The starting design is a 93-residue minibinder that lays its third helix across a largely nonpolar face of a fibroblast growth factor. The structures and binding effects described here are inferred by computation, and none has been observed experimentally.

Target sequence: GIMEIRSVSVGVVAIKSVNTGFYLAMNKKGKLYGTKEYNHNCKFKERIEENGYNTYASLKWKHKGRQMFVSLNGKGTPRRGHKTRRKHLSAHFLPMLTS

Starting binder sequence: MTFADLLERVRRAAERGGSVRISAATDLAAAVRDETGAEPSDRDLIRAAQHFQLAVILLALVGGYPMEEMRAHRVDGDLILDFAFDPSRREPQ

Structure prediction before any mutation:
Amino acid sequence: GIMEIRSVSVGVVAIKSVNTGFYLAMNKKGKLYGTKEYNHNCKFKERIEENGYNTYASLKWKHKGRQMFVSLNGKGTPRRGHKTRRKHLSAHFLPMLTS
Amino acid sequence: MTFADLLERVRRAAERGGSVRISAATDLAAAVRDETGAEPSDRDLIRAAQHFQLAVILLALVGGYPMEEMRAHRVDGDLILDFAFDPSRREPQ
């Protein structure tokens, strides 16, 4: 595969590009970035939502007690973590499957 | 067709500020067959699409490619991923 989503503990993953070796990371301000150095910012809680989507929230960093998710705004740019919500579709990486 | 070929297609679009469409039933299925030698299940295709979206996000972040749009939607049962980039706003991370 092109991504390695590696379990680092129960329900916690690191997300790494196989081709480049970069990890997806989020800092305490909720900004997404790539890094070759694995650290606490590279750890995300993975949850499989009822609609079949996965969500990824920073393990270490919260904003005012709220989880900060990997998410995109309406223009496809990474949304700042403090503006994210678990239930927003922009934090879900697959659409709901309909038959 | 491989996952690396598909990601390179996206990278070329990002460099030119264009758009690219990736089909799960066609593009991702071919990449999964190439990697595993087997037909992907529906669940395999959903996972592949999810991983591909994450790969594109990371590609954009590392390469400094401003992504204008990323969508995932169904067309006649096929999962379609659309990516669009804006070269006028390109900046390094």

Along helix 3, binder Leu54, Ile57, Leu58 and Leu61 rest against target residues that include Met3, Phe22, Leu24, Leu32 and Phe93, while binder Gln50 and Gln53 form hydrogen bonds. On one flank, helices 1 and 2 meet the target's Gly1 and Ile2. On the other, strand 2 and the loop before it make backbone hydrogen bonds with the target loop bearing Lys75 and Thr77. Each trial makes a substitution in the parent sequence, meaning the best design so far, and is compared with that parent.

The first trial is R74E, after which the predicted affinity for the target is higher. Neither arginine nor glutamate keeps a stable contact from this site on binder strand 2. Elsewhere, binder Ile46 trades target Leu94 for Tyr53, and binder Gln50 gains a hydrogen bond to the backbone of target Asn54. The charge reversal may act indirectly, since local contacts do not explain the gain. R74E enters the parent sequence.

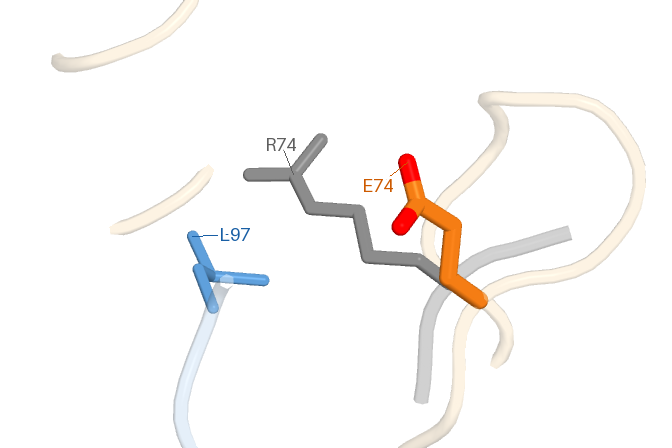
R74E is shown with target Leu97, with the old side chain in gray, the new one in orange and the target residue in blue. These views use one predicted model apiece and draw its polar contacts as dashes; only those that persist from model to model count as bonds in the text.

The L58F variant is predicted to bind worse and is dropped. In helix 3, binder Leu58 lies against target Ser17, Phe22, Tyr23 and Leu24. Phenylalanine keeps these neighbors and also reaches target Met3, Ile15 and Lys16, but binder Ile57 parts from target Phe93. The larger ring may disturb the seating of the helix, so that touching more of the target brings no benefit.

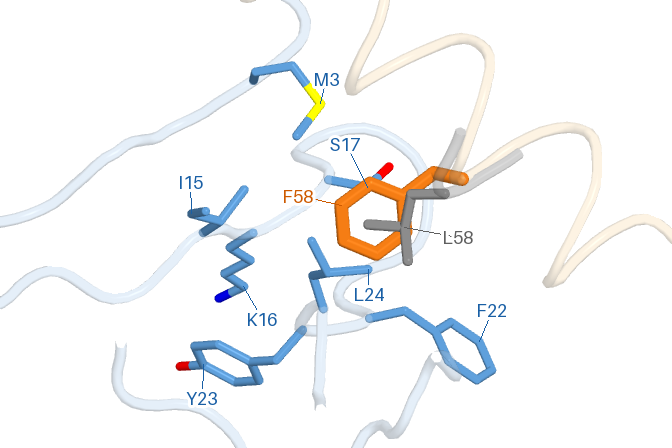
L58F is shown among target Met3, Ile15, Lys16, Ser17, Phe22, Tyr23 and Leu24.

Binding under L54R is predicted to be severely impaired. In the parent sequence, Leu54 of helix 3 nestles against target Met3, Tyr56 and Phe93. The arginine variant cannot be placed reliably on the target, so its contacts are unknown. A likely cause is the cost of stripping water from a charged group to bury it among these side chains.

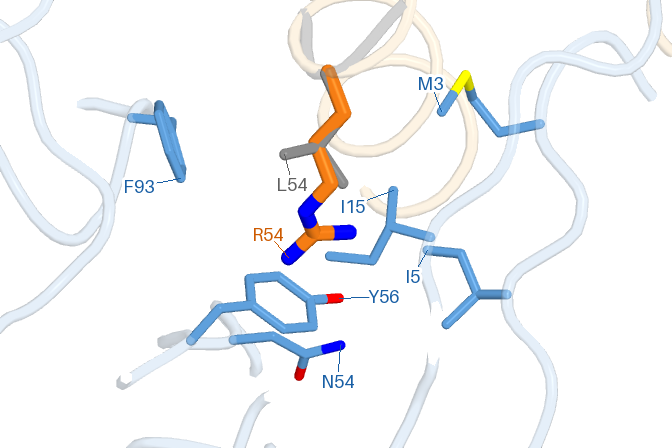
L54R is laid onto the parent's pose beside target Met3, Ile5, Ile15, Asn54, Tyr56 and Phe93.

Judged against the parent sequence, the L61F variant's modelled hold on the target is far looser. Binder Leu61, near the end of helix 3, fits against target Leu32, Tyr33 and Pro78, and with phenylalanine no dependable arrangement of the complex emerges. As both residues are hydrophobic, the difficulty probably lies in the size and flat shape of the ring.

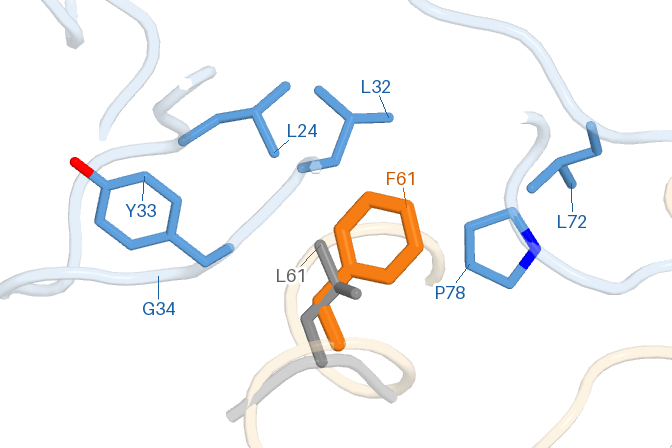
L61F is shown with target Leu24, Leu32, Tyr33, Gly34, Leu72 and Pro78.

After E35L, in helix 2, the computed affinity is lower. Binder Glu35 hydrogen-bonds to the backbone of target Gly1, whereas leucine has no polar group to offer and only grazes that residue. The binder shifts, bringing its Ile46 and Gln50 against target Pro95. Its Gln50 now bonds to the backbone of target Leu94 instead of Asn54, and its Gln53 loses the bond to target Phe93. A peripheral hydrogen bond may thus help position the main helix.

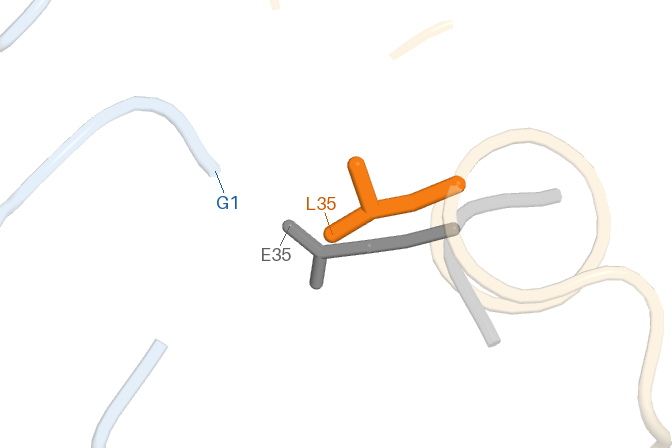
E35L is shown beside target Gly1.

The next variant, L54K, is expected to bind far worse and is discarded. Where the binder's leucine sits against target Met3, Tyr56 and Phe93, lysine leaves the complex without a trustworthy model. Lysine is slimmer than arginine but also positively charged, which supports the inference that this patch accommodates such a charge poorly.

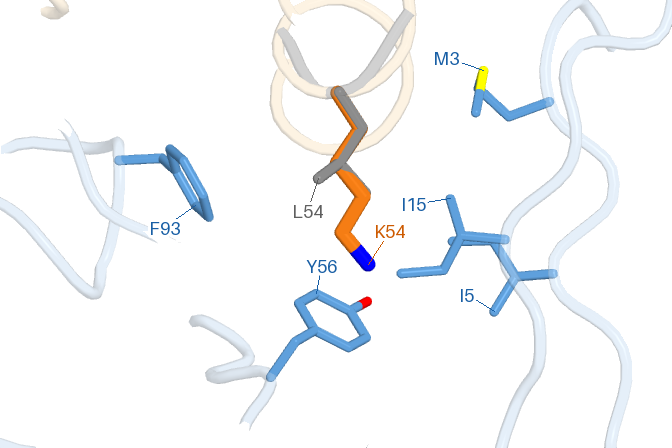
L54K is superimposed on the parent's pose with target Met3, Ile5, Ile15, Tyr56 and Phe93.

Under Q50W, modelled binding to the target is impaired. Binder Gln50, in helix 3, hydrogen-bonds to the backbone of target Asn54 and leans on Asn54 and Phe93. Tryptophan instead lies against target Ile5, Tyr56 and Met96 and forms a hydrogen bond with Tyr56. Binder Leu54 and Glu68 also gain contacts, but binder Ile46 leaves target Tyr53, and binder Gln53 loses both its packing and its hydrogen bond with target Phe93. The new interactions apparently fail to repay the loss of the old.

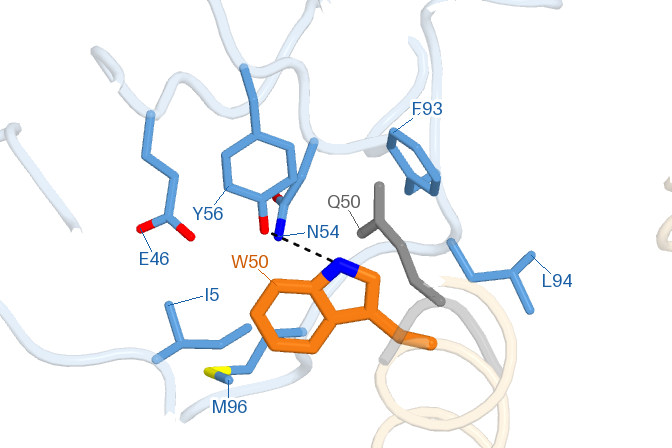
Q50W is shown with target residues including Ile5, Asn54, Tyr56, Phe93 and Met96.

Compared with the parent sequence, the E68D variant has a predicted hold that is neither clearly firmer nor looser. Binder Glu68, in strand 2, pairs its backbone with that of target Gly76, while the shorter aspartate merely brushes target Lys75. The charge is unchanged, and this particular backbone bond seems to matter little. The parent keeps Glu68.

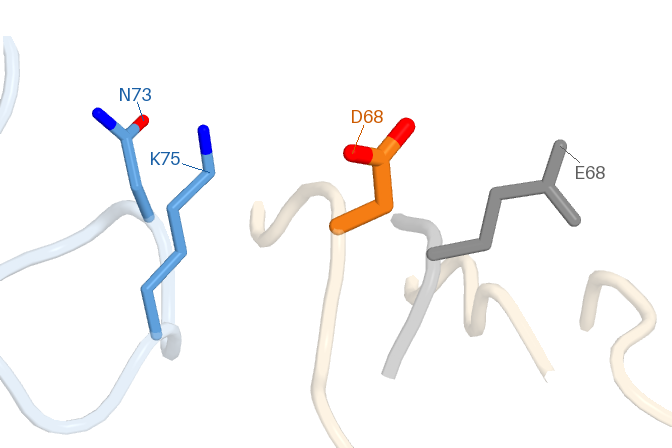
E68D is shown near target Asn73 and Lys75.

After A49K, the expected affinity is much lower. Binder Ala49, in helix 3, makes only glancing contact with target Leu94, and the lysine variant has no well-defined placement. So slight a contact does not explain so large a loss, although there may be too little room here for a long, charged side chain.

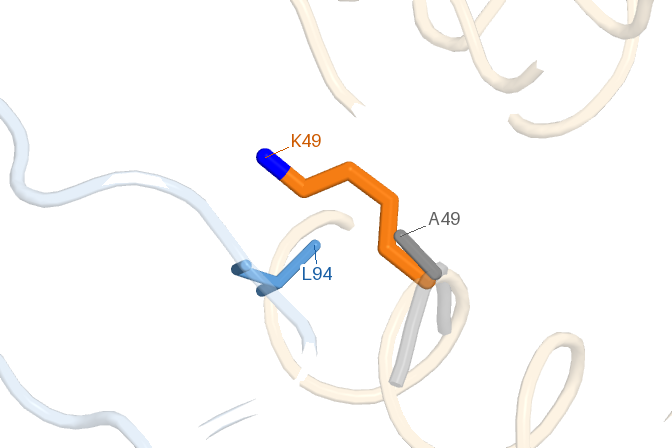
A49K is laid onto the parent's pose next to target Leu94.

The Q50N variant is computed to bind far worse and is set aside. Asparagine keeps the amide of binder Gln50 on a side chain shorter by one methylene. It rests against target Leu94 and no longer bonds to the backbone of target Asn54. As with tryptophan, binder Ile46 loses target Tyr53 and binder Gln53 loses target Phe93. Both trials suggest that an amide held at glutamine's length supports the neighboring contacts as well as its own.

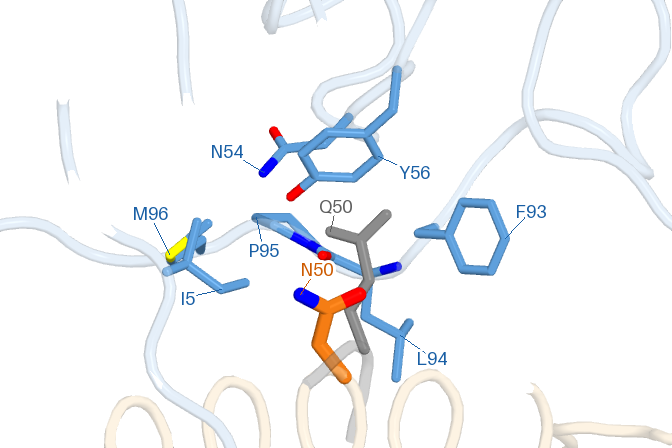
Q50N is shown with target residues including Asn54, Tyr56, Phe93 and Leu94.

Binding under L54M is greatly impaired in the prediction. Methionine retains leucine's contacts with target Met3, Tyr56 and Phe93 and adds Ile15. Along the helix, however, binder Ile46, Gln50 and Gln53 lose their packing against target Tyr53, Asn54 and Phe93, respectively. Charge therefore cannot be the whole explanation at position 54. Arginine, lysine and methionine are all longer and more flexible than leucine, whose compact, branched shape may be what seats the helix.

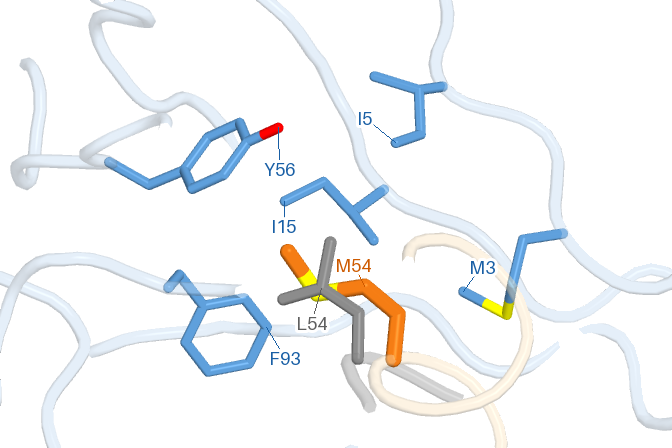
L54M is shown among target Met3, Ile5, Ile15, Tyr56 and Phe93.

Set against the parent sequence, the L58Q variant's computed hold is looser. Glutamine forms hydrogen bonds with target Ser17 and the backbone of Phe22, but gives up leucine's packing against target Tyr23 and Leu24. The backbone bond between binder Glu69 and target Lys75 also disappears. The new hydrogen bonds may do little more than replace those the amide would make with water. Together with L58F, this points to a site suited to a nonpolar side chain of moderate size.

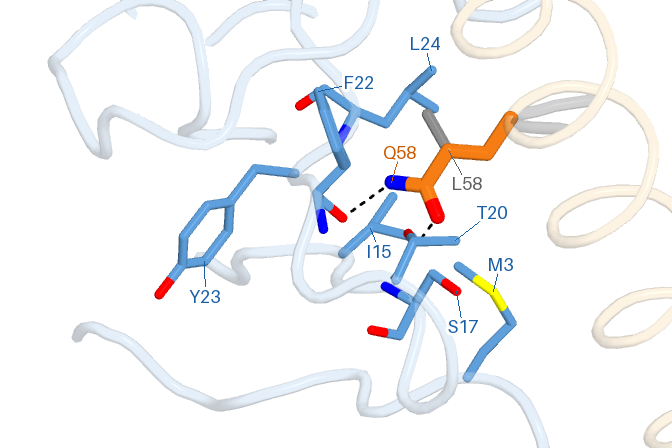
L58Q is shown with target residues including Ser17, Phe22, Tyr23 and Leu24.

After A4E, in helix 1, the predicted affinity is higher. Binder Ala4 lightly touches target Ile2, and glutamate keeps that touch while just reaching target Asn19. Binder Ile57 meanwhile loses its contact with target Phe93. A carboxylate may suit this partly polar rim, but such faint contacts do not establish a cause. A4E joins R74E in the parent sequence.

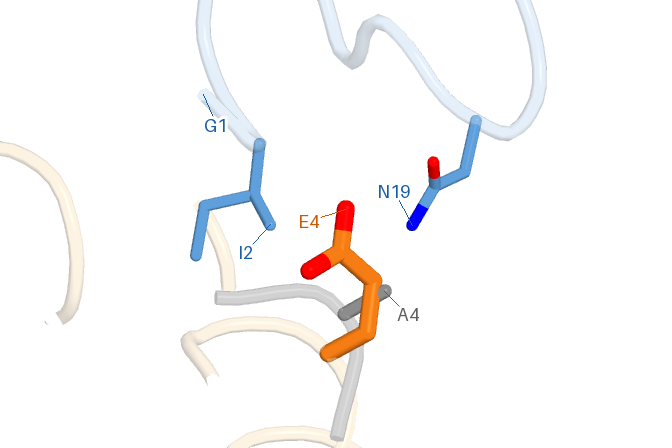
A4E is shown near target Gly1, Ile2 and Asn19.

The E35Y variant is modelled as a weaker binder and is not kept. Tyrosine rests against target Gly1 but lacks the hydrogen bond that binder Glu35 makes to its backbone. Leucine and tyrosine both remove that bond along with the negative charge, so packing appears to be a poor replacement for the polar interaction.

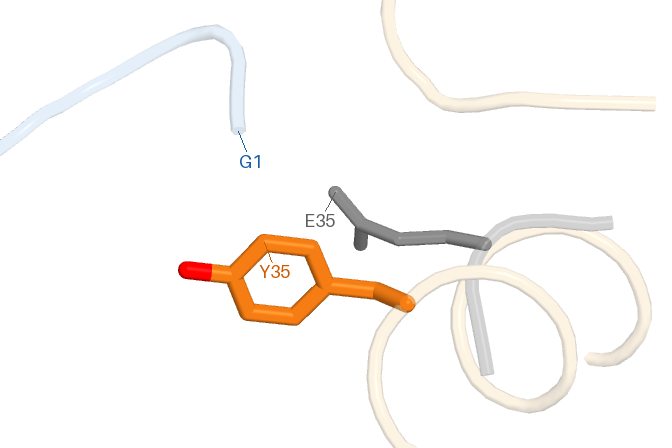
E35Y is shown beside target Gly1.

Under H51L, predicted binding to the target is improved. Histidine and leucine both lie against target Ile5 from this position in helix 3, but leucine offers a wholly nonpolar surface that plausibly matches isoleucine better. Earlier in the helix, binder Arg43 gains a hydrogen bond to the backbone of target Glu49, binder Ile46 meets target Leu97, and binder Arg47 forms a salt bridge with target Glu46. Some of the benefit may therefore come from how the helix settles. H51L is carried forward with A4E and R74E.

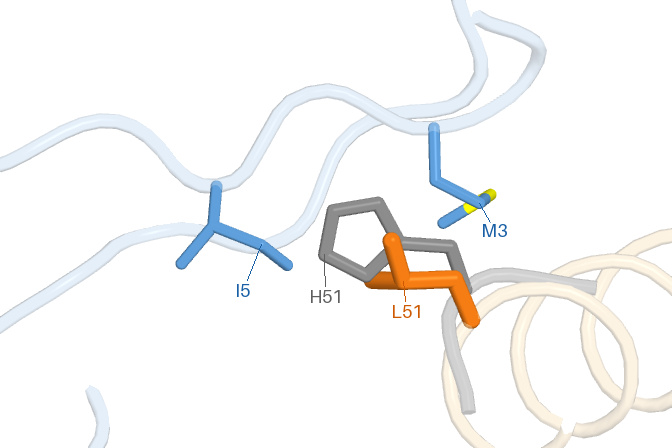
H51L is shown with target Met3 and Ile5.

Judged against this parent sequence, the M67L variant's expected hold is about the same. Binder Met67, in the loop before strand 2, sits against target Pro78, whereas leucine only skims Thr77 and Pro78. Binder Ile46 picks up target Gly52, while binder Glu74 loses a contact with target Met96 that it makes in the current parent. These small changes may offset one another, and Met67 stays.

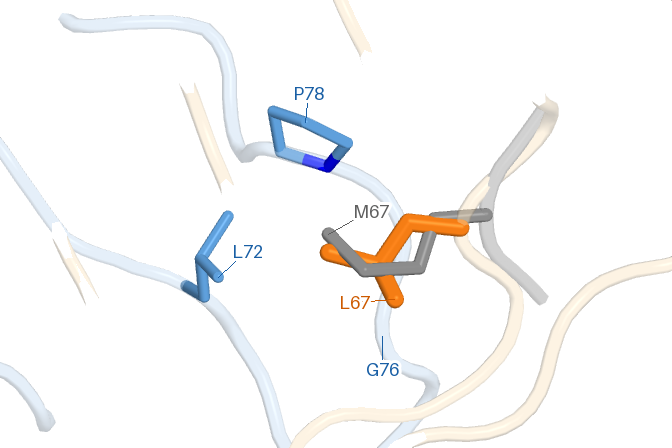
M67L is shown near target Leu72, Gly76 and Pro78.

After D42R, the computed affinity is lower, and the parent sequence stands. Binder Asp42, at the start of helix 3, has no lasting contact with the target, and arginine only just reaches target Leu97 and Ser99. The contacts do not account for the loss. Aspartate often stabilizes the amino-terminal end of a helix, so the cost might arise within the binder itself.

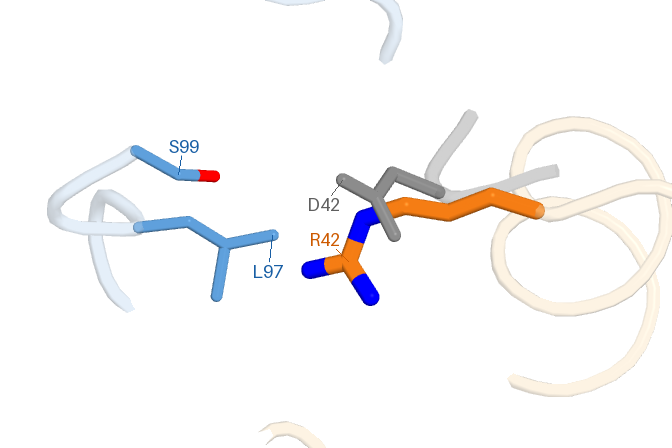
D42R is shown with target Leu97 and Ser99.

The best design overall carries A4E, H51L and R74E. It is predicted to bind far better than the starting design, and its interface is modelled with confidence.

Final binder sequence: MTFEDLLERVRRAAERGGSVRISAATDLAAAVRDETGAEPSDRDLIRAAQLFQLAVILLALVGGYPMEEMRAHEVDGDLILDFAFDPSRREPQ

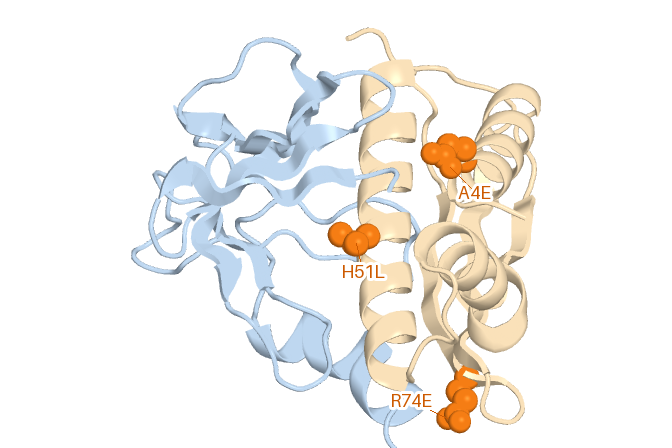
The whole final complex is shown with the target in pale blue, the binder in pale orange and the side chains that differ from the start as orange spheres.

Against this target, the predictions favor a helix bearing branched, nonpolar side chains of moderate size. Binder Leu51 meets target Ile5, binder Leu58 covers the patch around target Phe22 and Leu24, and binder Leu61 meets target Leu32 and Tyr33. Leucine is also strongly preferred to each replacement tried at binder position 54, although it is not among the steady contacts of the final model. Around this core, binder Phe3 and Phe52 rest against target Ile2, and binder Ile57 and Met70 against target Leu72, though no trial tests these positions.

The favored polar residues are those that reach the target's backbone, namely glutamine at binder position 50 for target Asn54 and glutamate at position 35 for target Gly1, with binder Arg43 and Arg47 adding further polar contacts in the final model. Glutamate is also favored at the binder's peripheral positions 4 and 74, for less certain reasons, while positions 67 and 68 tolerate the conservative substitutions tried. The predictions argue against long or positively charged side chains at 54, phenylalanine at 58 or 61, a polar amide at 58, a shorter or bulkier residue at 50, loss of the carboxylate at 35, and new positive charge at 42 or 49.